Researcher: The target is an Hpt domain-containing protein from a Bacteroidota bacterium, possibly just one domain of it: MADNYSNKTVSNLFYLNELAKGDPDFVKEMIDIFLVDNKEEIQVLEKSIQNQDYLSIKEIAHKMKSTVAFVGIDKLIENELGEIERLTLDKSEIQKIEGLFVKVKDICQKAAEELKPKLEILEE

The starting nanobody, numbered sequentially along its chain, is: QVQLVESGGGLVQAGGSLRLSCAASGFTLDMGFVWWYRQAPGKEREWVAAILVFFNHTWYADSVKGRFTISRDNAKNTVYLQMNSLKPEDTAVYYCNVVIRAGENSVDNYWGQGTQVTVSA

Folding the sequences together gives this model.
Amino acid sequence: MADNYSNKTVSNLFYLNELAKGDPDFVKEMIDIFLVDNKEEIQVLEKSIQNQDYLSIKEIAHKMKSTVAFVGIDKLIENELGEIERLTLDKSEIQKIEGLFVKVKDICQKAAEELKPKLEILEE
Amino acid sequence: QVQLVESGGGLVQAGGSLRLSCAASGFTLDMGFVWWYRQAPGKEREWVAAILVFFNHTWYADSVKGRFTISRDNAKNTVYLQMNSLKPEDTAVYYCNVVIRAGENSVDNYWGQGTQVTVSA
């Protein structure tokens, strides 16, 4: 399956490696945290958007800013996450929030696909 | 300007407890990763506990598991290290550290000045 990102990675582990202080077990554990928590965050955000639960949308979008930064996808979607959060204050912009969420979900899923094989390799 | 200030150290008898604080200014800890290190005289600095603050994921070195607990207070922008059942070998200067993303492939690395913990037999 080819798309605009097929030959380019979206994730960047530089920050994660700096956080881990060169301990490969921490790098593996932090990738595991991202894979589990981000999948859950995306599911809760999608459901919250479907239910027009603006408080939950705001909380999850805020939380995701931290999650996405440690795998280096923040520069691709931080504006979308910030705008989603801001739009919850209006409590009337659900269609625009849905549109922004499409990109957030896509980039997060691509990062997850990139990182799963690295989790298996980092035991060297 | 990022500042990290440790407090709560002191002299305590073996078996006693202390709670250390790491208070941050210049950024919000709730999106951060905070480490506690310690360094005893003549020894290398060693990691003892860490917290990924927003997700409340915590890690402990084997030497302190079950005795030390790291926690947070986001309203005070502070991370704590509760140290129970202290032993003379826990005597050290304790430091907190945070790493902040400065650019796509660069970080700023901040350390506090440290707080002395002395455990007497």
């Amino acid at each position: 399956m080819a798309d605009n990102y097929s030959n380019k990675t979206v994730s960047n582990l530089f920050y994660l490696n700096e956080l881990a202080k060169g301990d490969p077990d921490f790098v593996k554990e932090m990738i595991d945290i991202f894979l589990v928590d981000n999948k859950e965050e995306i599911q809760v955000l999608e459901k919250s958007i479907q239910n027009q639960d603006y408080l939950s949308i705001k909380e999850i979008a805020h939380k995701m800013k931290s999650t996405v930064a440690f795998v280096g996808i923040d520069k691709l979607i931080e504006n979308e996450l910030g705008e989603i959060e801001r739009l919850t204050l209006d409590k009337s912009e659900i269609q625009k929030i849905e549109g922004l969420f499409v990109k957030v979900k896509d980039i997060c899923q691509k990062a997850a696909e990139e990182l799963k094989p690295k989790l298996e390799i980092l035991e060297e | 300007q990022v500042q990290l200030v440790e407090s709560g150290g002191g002299l305590v008898q073996a078996g006693g407890s202390l709670r250390l604080s790491c208070a941050a200014s210049g950024f919000t800890l709730d999106m951060g990763f905070v480490w506690w290190y310690r360094q005893a005289p003549g020894k290398e600095r060693e990691w003892v506990a860490a917290i990924l603050v927003f997700f409340n994921h915590t890690w402990y070195a084997d030497s302190v598991k079950g005795r030390f607990t790291i926690s947070r207070d986001n309203a005070k922008n502070t991370v704590y290290l509760q140290m129970n059942s202290l032993k003379p070998e826990d005597t050290a200067v304790y430091y907190c550290n945070v790493v902040i993303r400065a650019g796509e492939n660069s970080v700023d690395n901040y350390w506090g000045q440290g707080t002395q913990v002395t455990v007497s037999a």

Modeller: Every structure and every effect on binding here is a computational prediction, not a measurement.

Researcher: Does F54L/S106N make the nanobody bind more strongly than the starting design?

Modeller: Yes, stronger binding is predicted, and this becomes the baseline. In CDR2, leucine 54 trades phenylalanine's contact with target K63 for the nearby helical residues S66 and T67. In CDR3, position 106 only grazes target F14 either way, but binder E104 gains a salt bridge to target K75. Either substitution could be responsible.

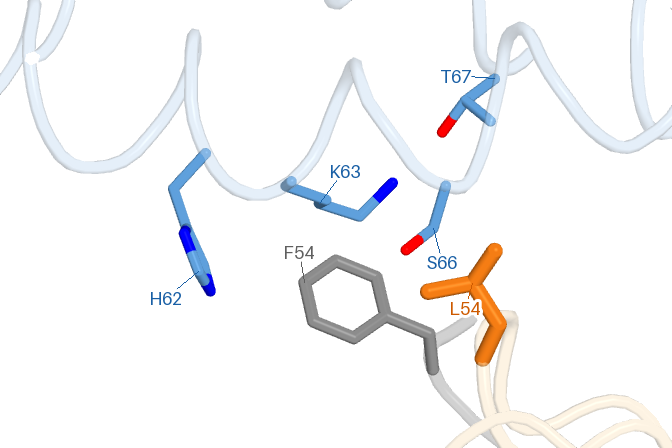
F54L near target H62, K63, S66 and T67, with the old side chain gray, the new one orange and target residues blue. Each close-up shows one of several predicted models, with close polar atoms joined by dashes; the text follows the consensus of the predictions, so the two can differ.

Researcher: Does L52Q/R101Q improve affinity?

Modeller: No, predicted affinity drops sharply, with no reliable placement of the binder. In the baseline, CDR2's L52 rests against target F70, while CDR3's R101 lies on target Y15, hydrogen-bonds to the A69 backbone and pairs with D74. Glutamine supplies neither leucine's oily surface nor arginine's charge, so either loss might matter.

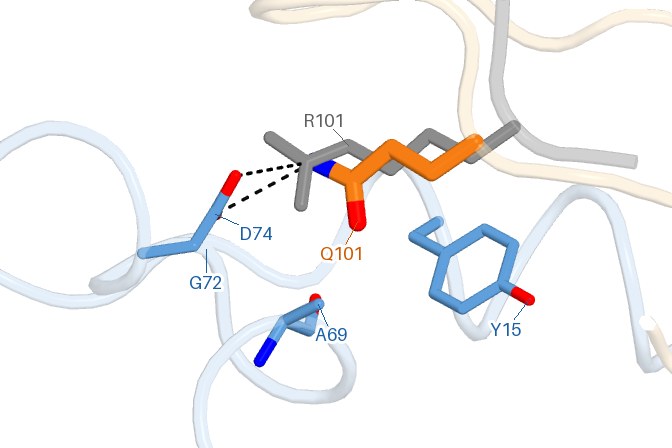
R101Q beside target Y15, A69, G72 and D74.

Researcher: How does F33Y alter the interaction?

Modeller: The predicted interaction is diminished. F33, in CDR1, meets the target's hydrophobic L19, F26 and M30; tyrosine loses F26. Binder W35 gains a backbone hydrogen bond to target L19, while R101 loses its bond to target A69. The added hydroxyl probably fits poorly among these nonpolar neighbours.

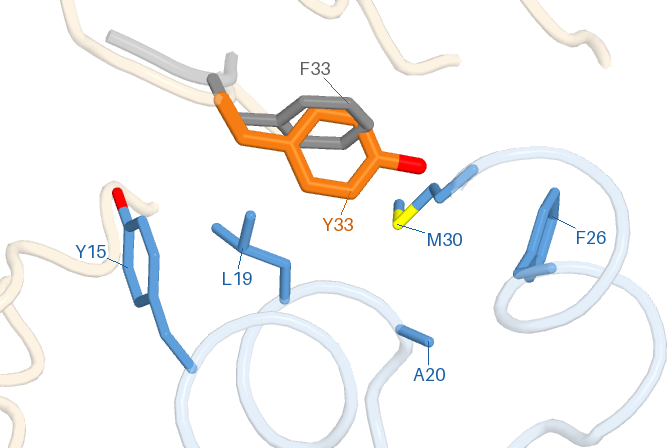
F33Y among target Y15, L19, A20, F26 and M30.

Researcher: Does F55L/V107A bind more strongly than the baseline?

Modeller: No, modelled binding weakens. CDR2's F55 spans target I33, D37, T67 and F70, whereas leucine settles against K63 instead. In CDR3, alanine 107 only brushes target Y15 and E18, which valine sits against. Both substitutions remove nonpolar surface, a plausible cause.

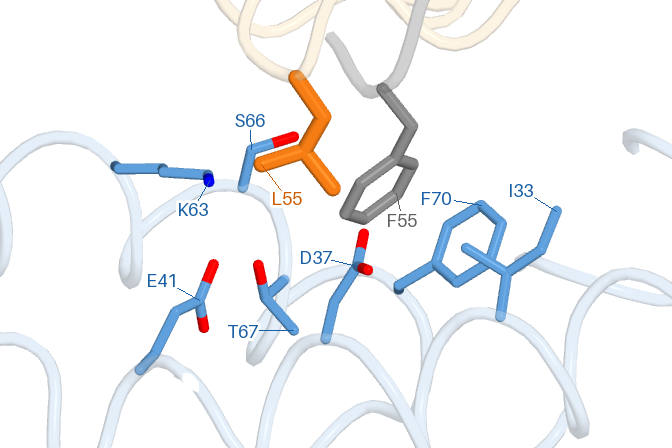
F55L with target I33, D37, E41, K63, S66, T67 and F70.

Researcher: Is affinity higher with L52F/F55N?

Modeller: No, computed affinity falls. Phenylalanine 52 keeps leucine's contact with target F70. Asparagine 55 hydrogen-bonds to target D37 but gives up the ring's broad contact, and binder R101 again loses its bond to target A69. A polar link may be poor compensation for the ring, though L52F could also contribute.

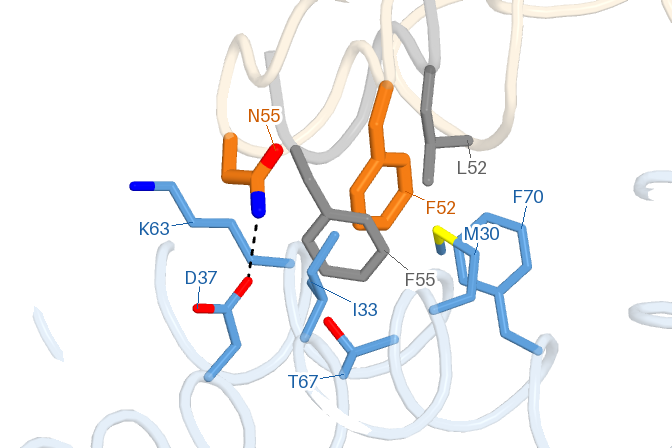
F55N and L52F near target M30, I33, D37, K63, T67 and F70.

Researcher: State what L54G/F55V does to the interaction.

Modeller: It is predicted to weaken. Glycine 54 leaves target T67 and scarcely reaches S66, and valine 55 exchanges phenylalanine's partners for target K63. Binder W59 also loses its hydrogen bond to target E29. Shrinking both CDR2 residues probably leaves this helical surface poorly covered.

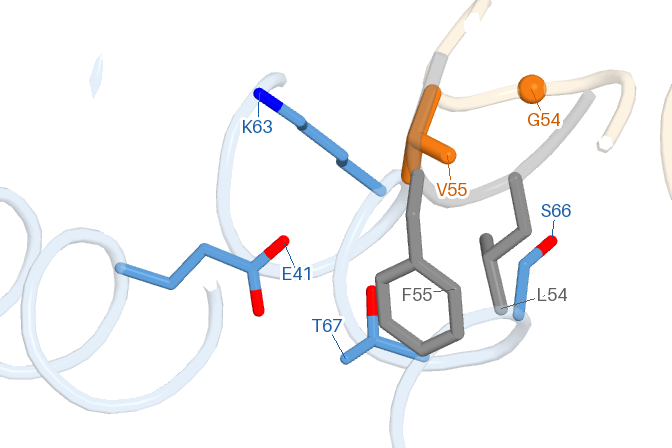
F55V and L54G near target E41, K63, S66 and T67, with the old binder laid onto the new pose.

Researcher: Does F55L/W59I/V99K/N105T strengthen binding?

Modeller: No, predicted binding is far weaker, and the binder's position becomes uncertain. Besides F55, this replaces CDR2's W59, which covers target F26, E29 and I33. In CDR3, it puts a charge at 99, where valine meets target L19, and removes the asparagine that hydrogen-bonds to target N12. The blame cannot be divided.

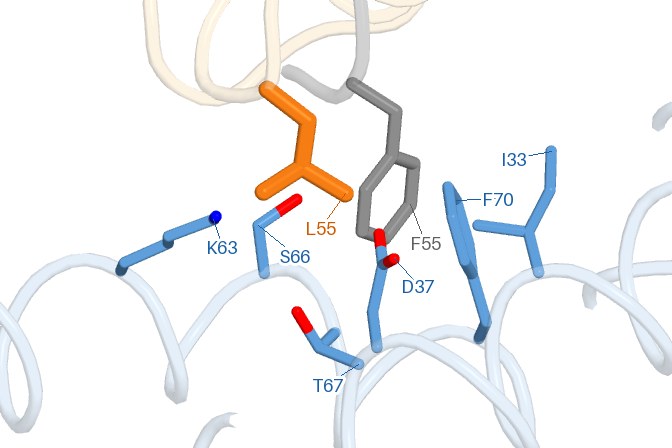
F55L alongside target I33, D37, K63, S66, T67 and F70.

Researcher: Can you say whether F33W/E104R raises affinity?

Modeller: Predicted affinity falls steeply, and no dependable complex emerges. Tryptophan may crowd the space F33 occupies beside target L19, F26 and M30. Arginine 104 replaces the acidic partner of target K75 with a like charge. Either could be disruptive.

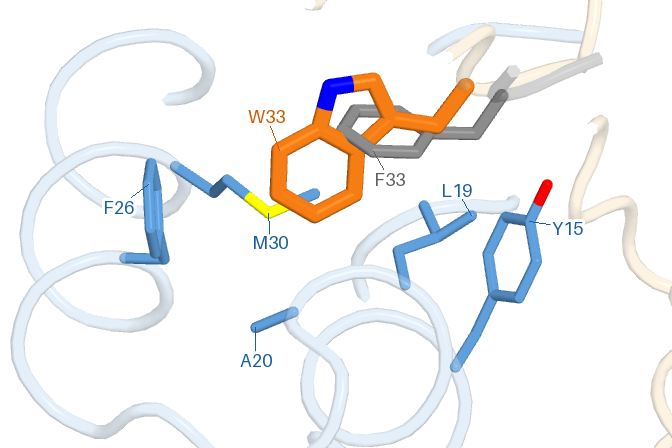
F33W amid target Y15, L19, A20, F26 and M30.

Researcher: What effect does L52I have on the interaction?

Modeller: The modelled interaction is essentially unaltered, so the baseline stays. Isoleucine touches target F70 as leucine does, suggesting that either branching pattern fits. Binder W35 gains a hydrogen bond to the target's L19 backbone without evident benefit.

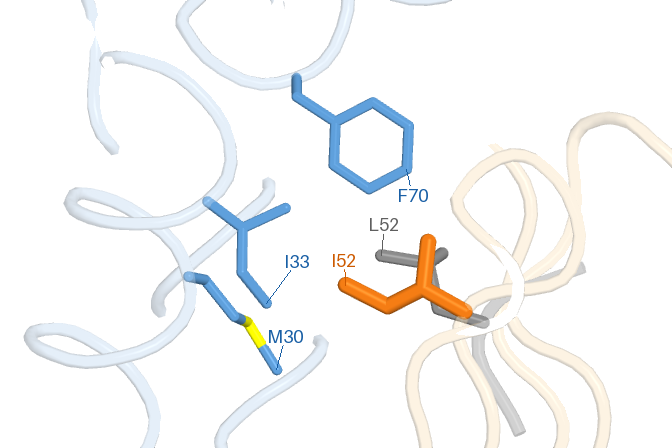
L52I next to target M30, I33 and F70.

Researcher: Does F33A give stronger binding than the baseline?

Modeller: Yes, much stronger binding is predicted, and this is the new baseline. Alanine keeps target L19 but gives up F26 and M30. Binder W35 now meets target A20 and hydrogen-bonds to the L19 backbone, and a backbone hydrogen bond to target Y15 passes from binder V99 to M31. Removing the ring probably lets CDR1 seat better. The W35 bond alone cannot explain it, since F33Y and L52I also form it.

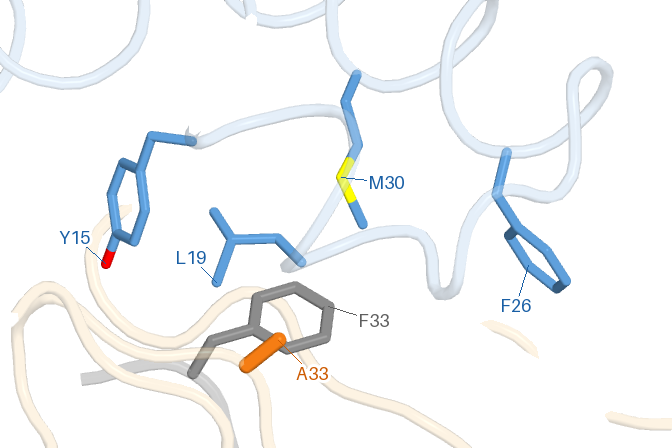
F33A facing target Y15, L19, F26 and M30.

Researcher: Does affinity improve with G32W/W35M/F55Y/N105I?

Modeller: No, computed affinity drops sharply. Tryptophan 32 reaches target Y15 and A69, which glycine does not engage closely, and tyrosine 55 hydrogen-bonds to target E41 and the K63 backbone. But methionine 35 loses tryptophan's hold on target L19, A20, K21 and F26, and isoleucine 105 cannot hydrogen-bond to target N12. W35M is a likely culprit, though it is not isolated.

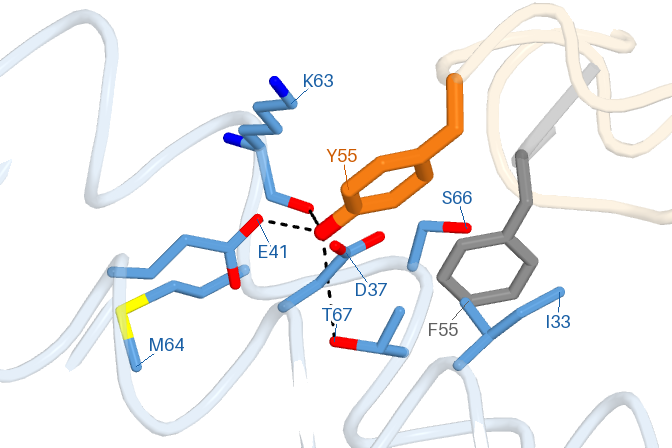
F55Y with target I33, D37, E41, K63, M64, S66 and T67.

Researcher: How does A33E/N97K change the interaction?

Modeller: The predicted interaction is greatly diminished. Glutamate 33 leaves target L19 and hydrogen-bonds to Y15, while binder W35 loses its bond to the L19 backbone. In CDR3, N97's hydrogen bond to target K21 gives way to two positive charges close together. Both repulsion and an acid beside a hydrophobic patch could contribute.

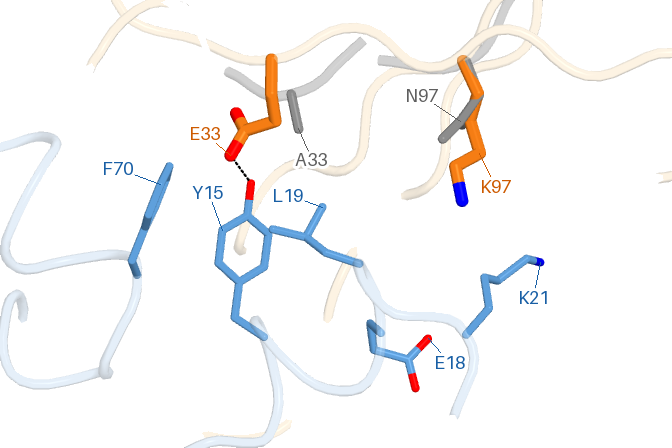
A33E and N97K near target Y15, E18, L19, K21 and F70, with the old binder laid onto the new pose.

Researcher: Does A33N bind more strongly than the baseline?

Modeller: No, modelled binding is much weaker. Where alanine nestles against target L19, asparagine only skims L19 and Y15, and binder L52 loses target M30. With phenylalanine and tyrosine also trailing alanine, the site seems to favor something small and nonpolar.

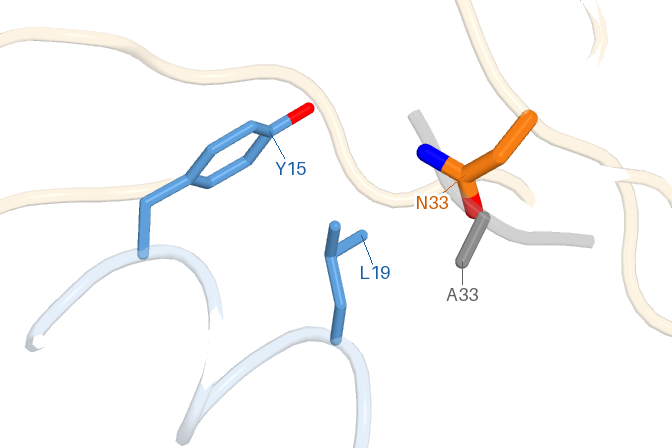
A33N beside target Y15 and L19.

Researcher: Is affinity improved by D30S/M31L/L54F/V99I?

Modeller: Yes, predicted affinity improves, and all are carried into the baseline. Position 30 has no steady target contact either way. Leucine 31 keeps methionine's contacts with target Y15, S66 and F70. Restored phenylalanine 54 adds target K63 to S66, T67 and F70, and isoleucine 99 adds target K21 to E18 and L19. Fuller packing may help, but no substitution earns individual credit.

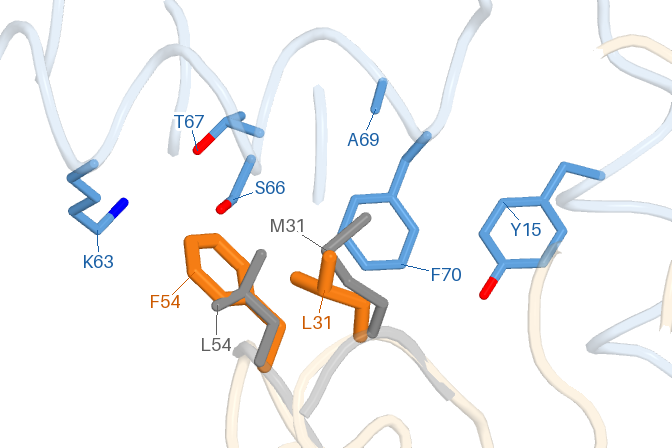
L54F and M31L near target Y15, K63, S66, T67, A69 and F70.

Researcher: State how G32Y/R101Q affects the interaction.

Modeller: It is predicted to weaken greatly. Tyrosine 32 adds bulk but, like glycine, makes only glancing contact. Glutamine 101 stays against target Y15 but loses arginine's hydrogen bonds and its salt bridge to target D74. Binder L31 also loses target Y15 and F70, and A33 loses L19, so CDR1 may be displaced.

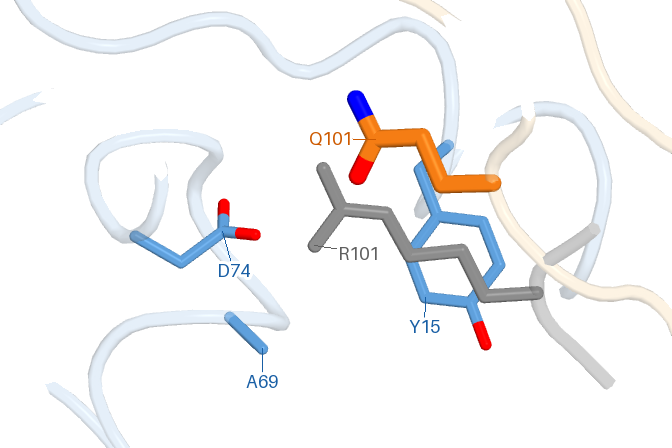
R101Q next to target Y15, A69 and D74.

Researcher: Does R101P/N105F bring stronger binding?

Modeller: No; predicted binding roughly matches the baseline, which stays. Proline 101 keeps contact with target Y15 without arginine's polar links. Phenylalanine 105 lies against target N12 and F14, giving up the N12 hydrogen bond. Its ring may compensate, or those links may matter little. Either way, losing the D74 salt bridge need not explain the R101Q variants.

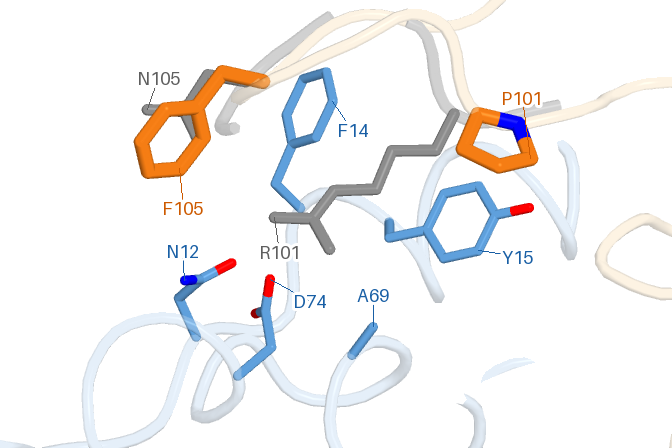
R101P and N105F with target N12, F14, Y15, A69 and D74.

Researcher: Does I99T raise affinity?

Modeller: No, computed affinity is steady, and I99 stays. Threonine still meets target E18 and L19, and hydrogen-bonds to K21 where isoleucine leans against it. Binder Y37 loses its K21 contact. The gain and losses appear to balance.

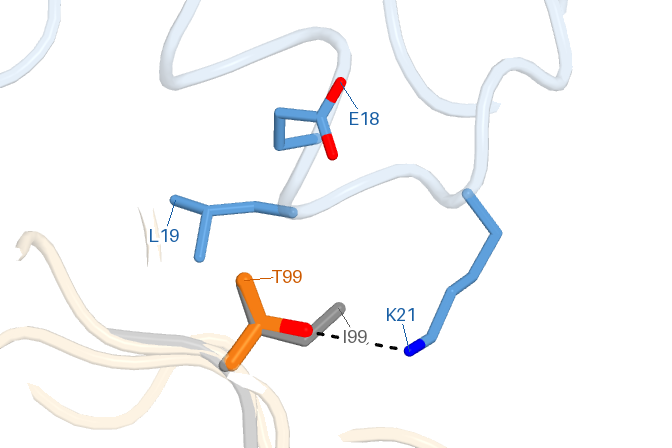
I99T beside target E18, L19 and K21.

Researcher: How does I100W alter the interaction?

Modeller: It leaves the predicted interaction about the same and is not kept. Both side chains at this CDR3 position only graze target Y15, so the extra bulk apparently finds little to engage.

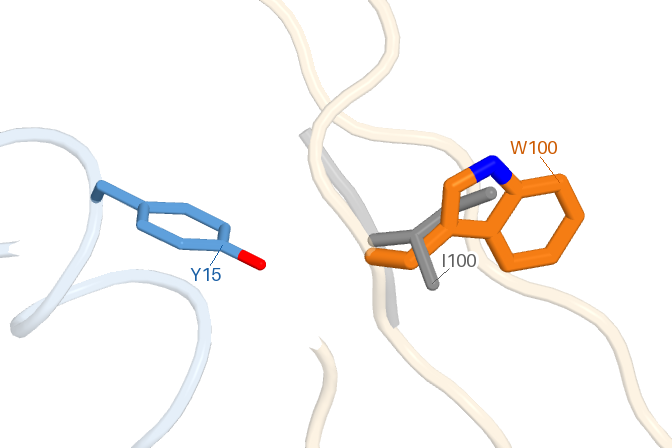
I100W near target Y15.

Researcher: Which design is best overall?

Modeller: The one carrying D30S/M31L/F33A/V99I/S106N, with a confidently modelled interface and far stronger predicted binding than the start: QVQLVESGGGLVQAGGSLRLSCAASGFTLSLGAVWWYRQAPGKEREWVAAILVFFNHTWYADSVKGRFTISRDNAKNTVYLQMNSLKPEDTAVYYCNVIIRAGENNVDNYWGQGTQVTVSA

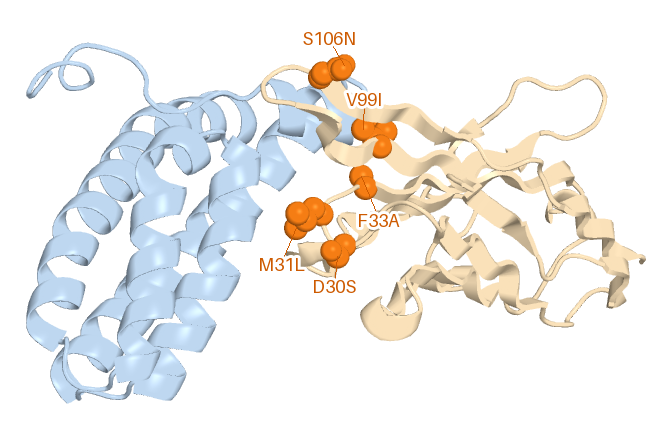
The whole final complex, with the target pale blue, the binder pale orange and side chains that differ from the start as orange spheres.

Researcher: What does this target want from a binder?

Modeller: The predictions favor aromatic cover over its helices, with room left beside target L19. The clearest preference is alanine at binder 33; the larger or polar residues tried there all fare worse. They also favor keeping W35 against target L19, A20, K21 and F26, W59 across F26, E29, M30 and I33, and F55 over I33, D37, T67 and F70, although that evidence comes from combined substitutions.

On the binder, leucine or isoleucine suits 52, leucine or phenylalanine suits 54, and compact branched residues suit 99. N97 and E104 complement target K21 and K75, while 101 keeps contact with target Y15 but need not be arginine. The predictions discourage shrinking the interface aromatics at 35, 55 and 59, and suggest avoiding bulk at 32 and positive charges facing the target's lysines.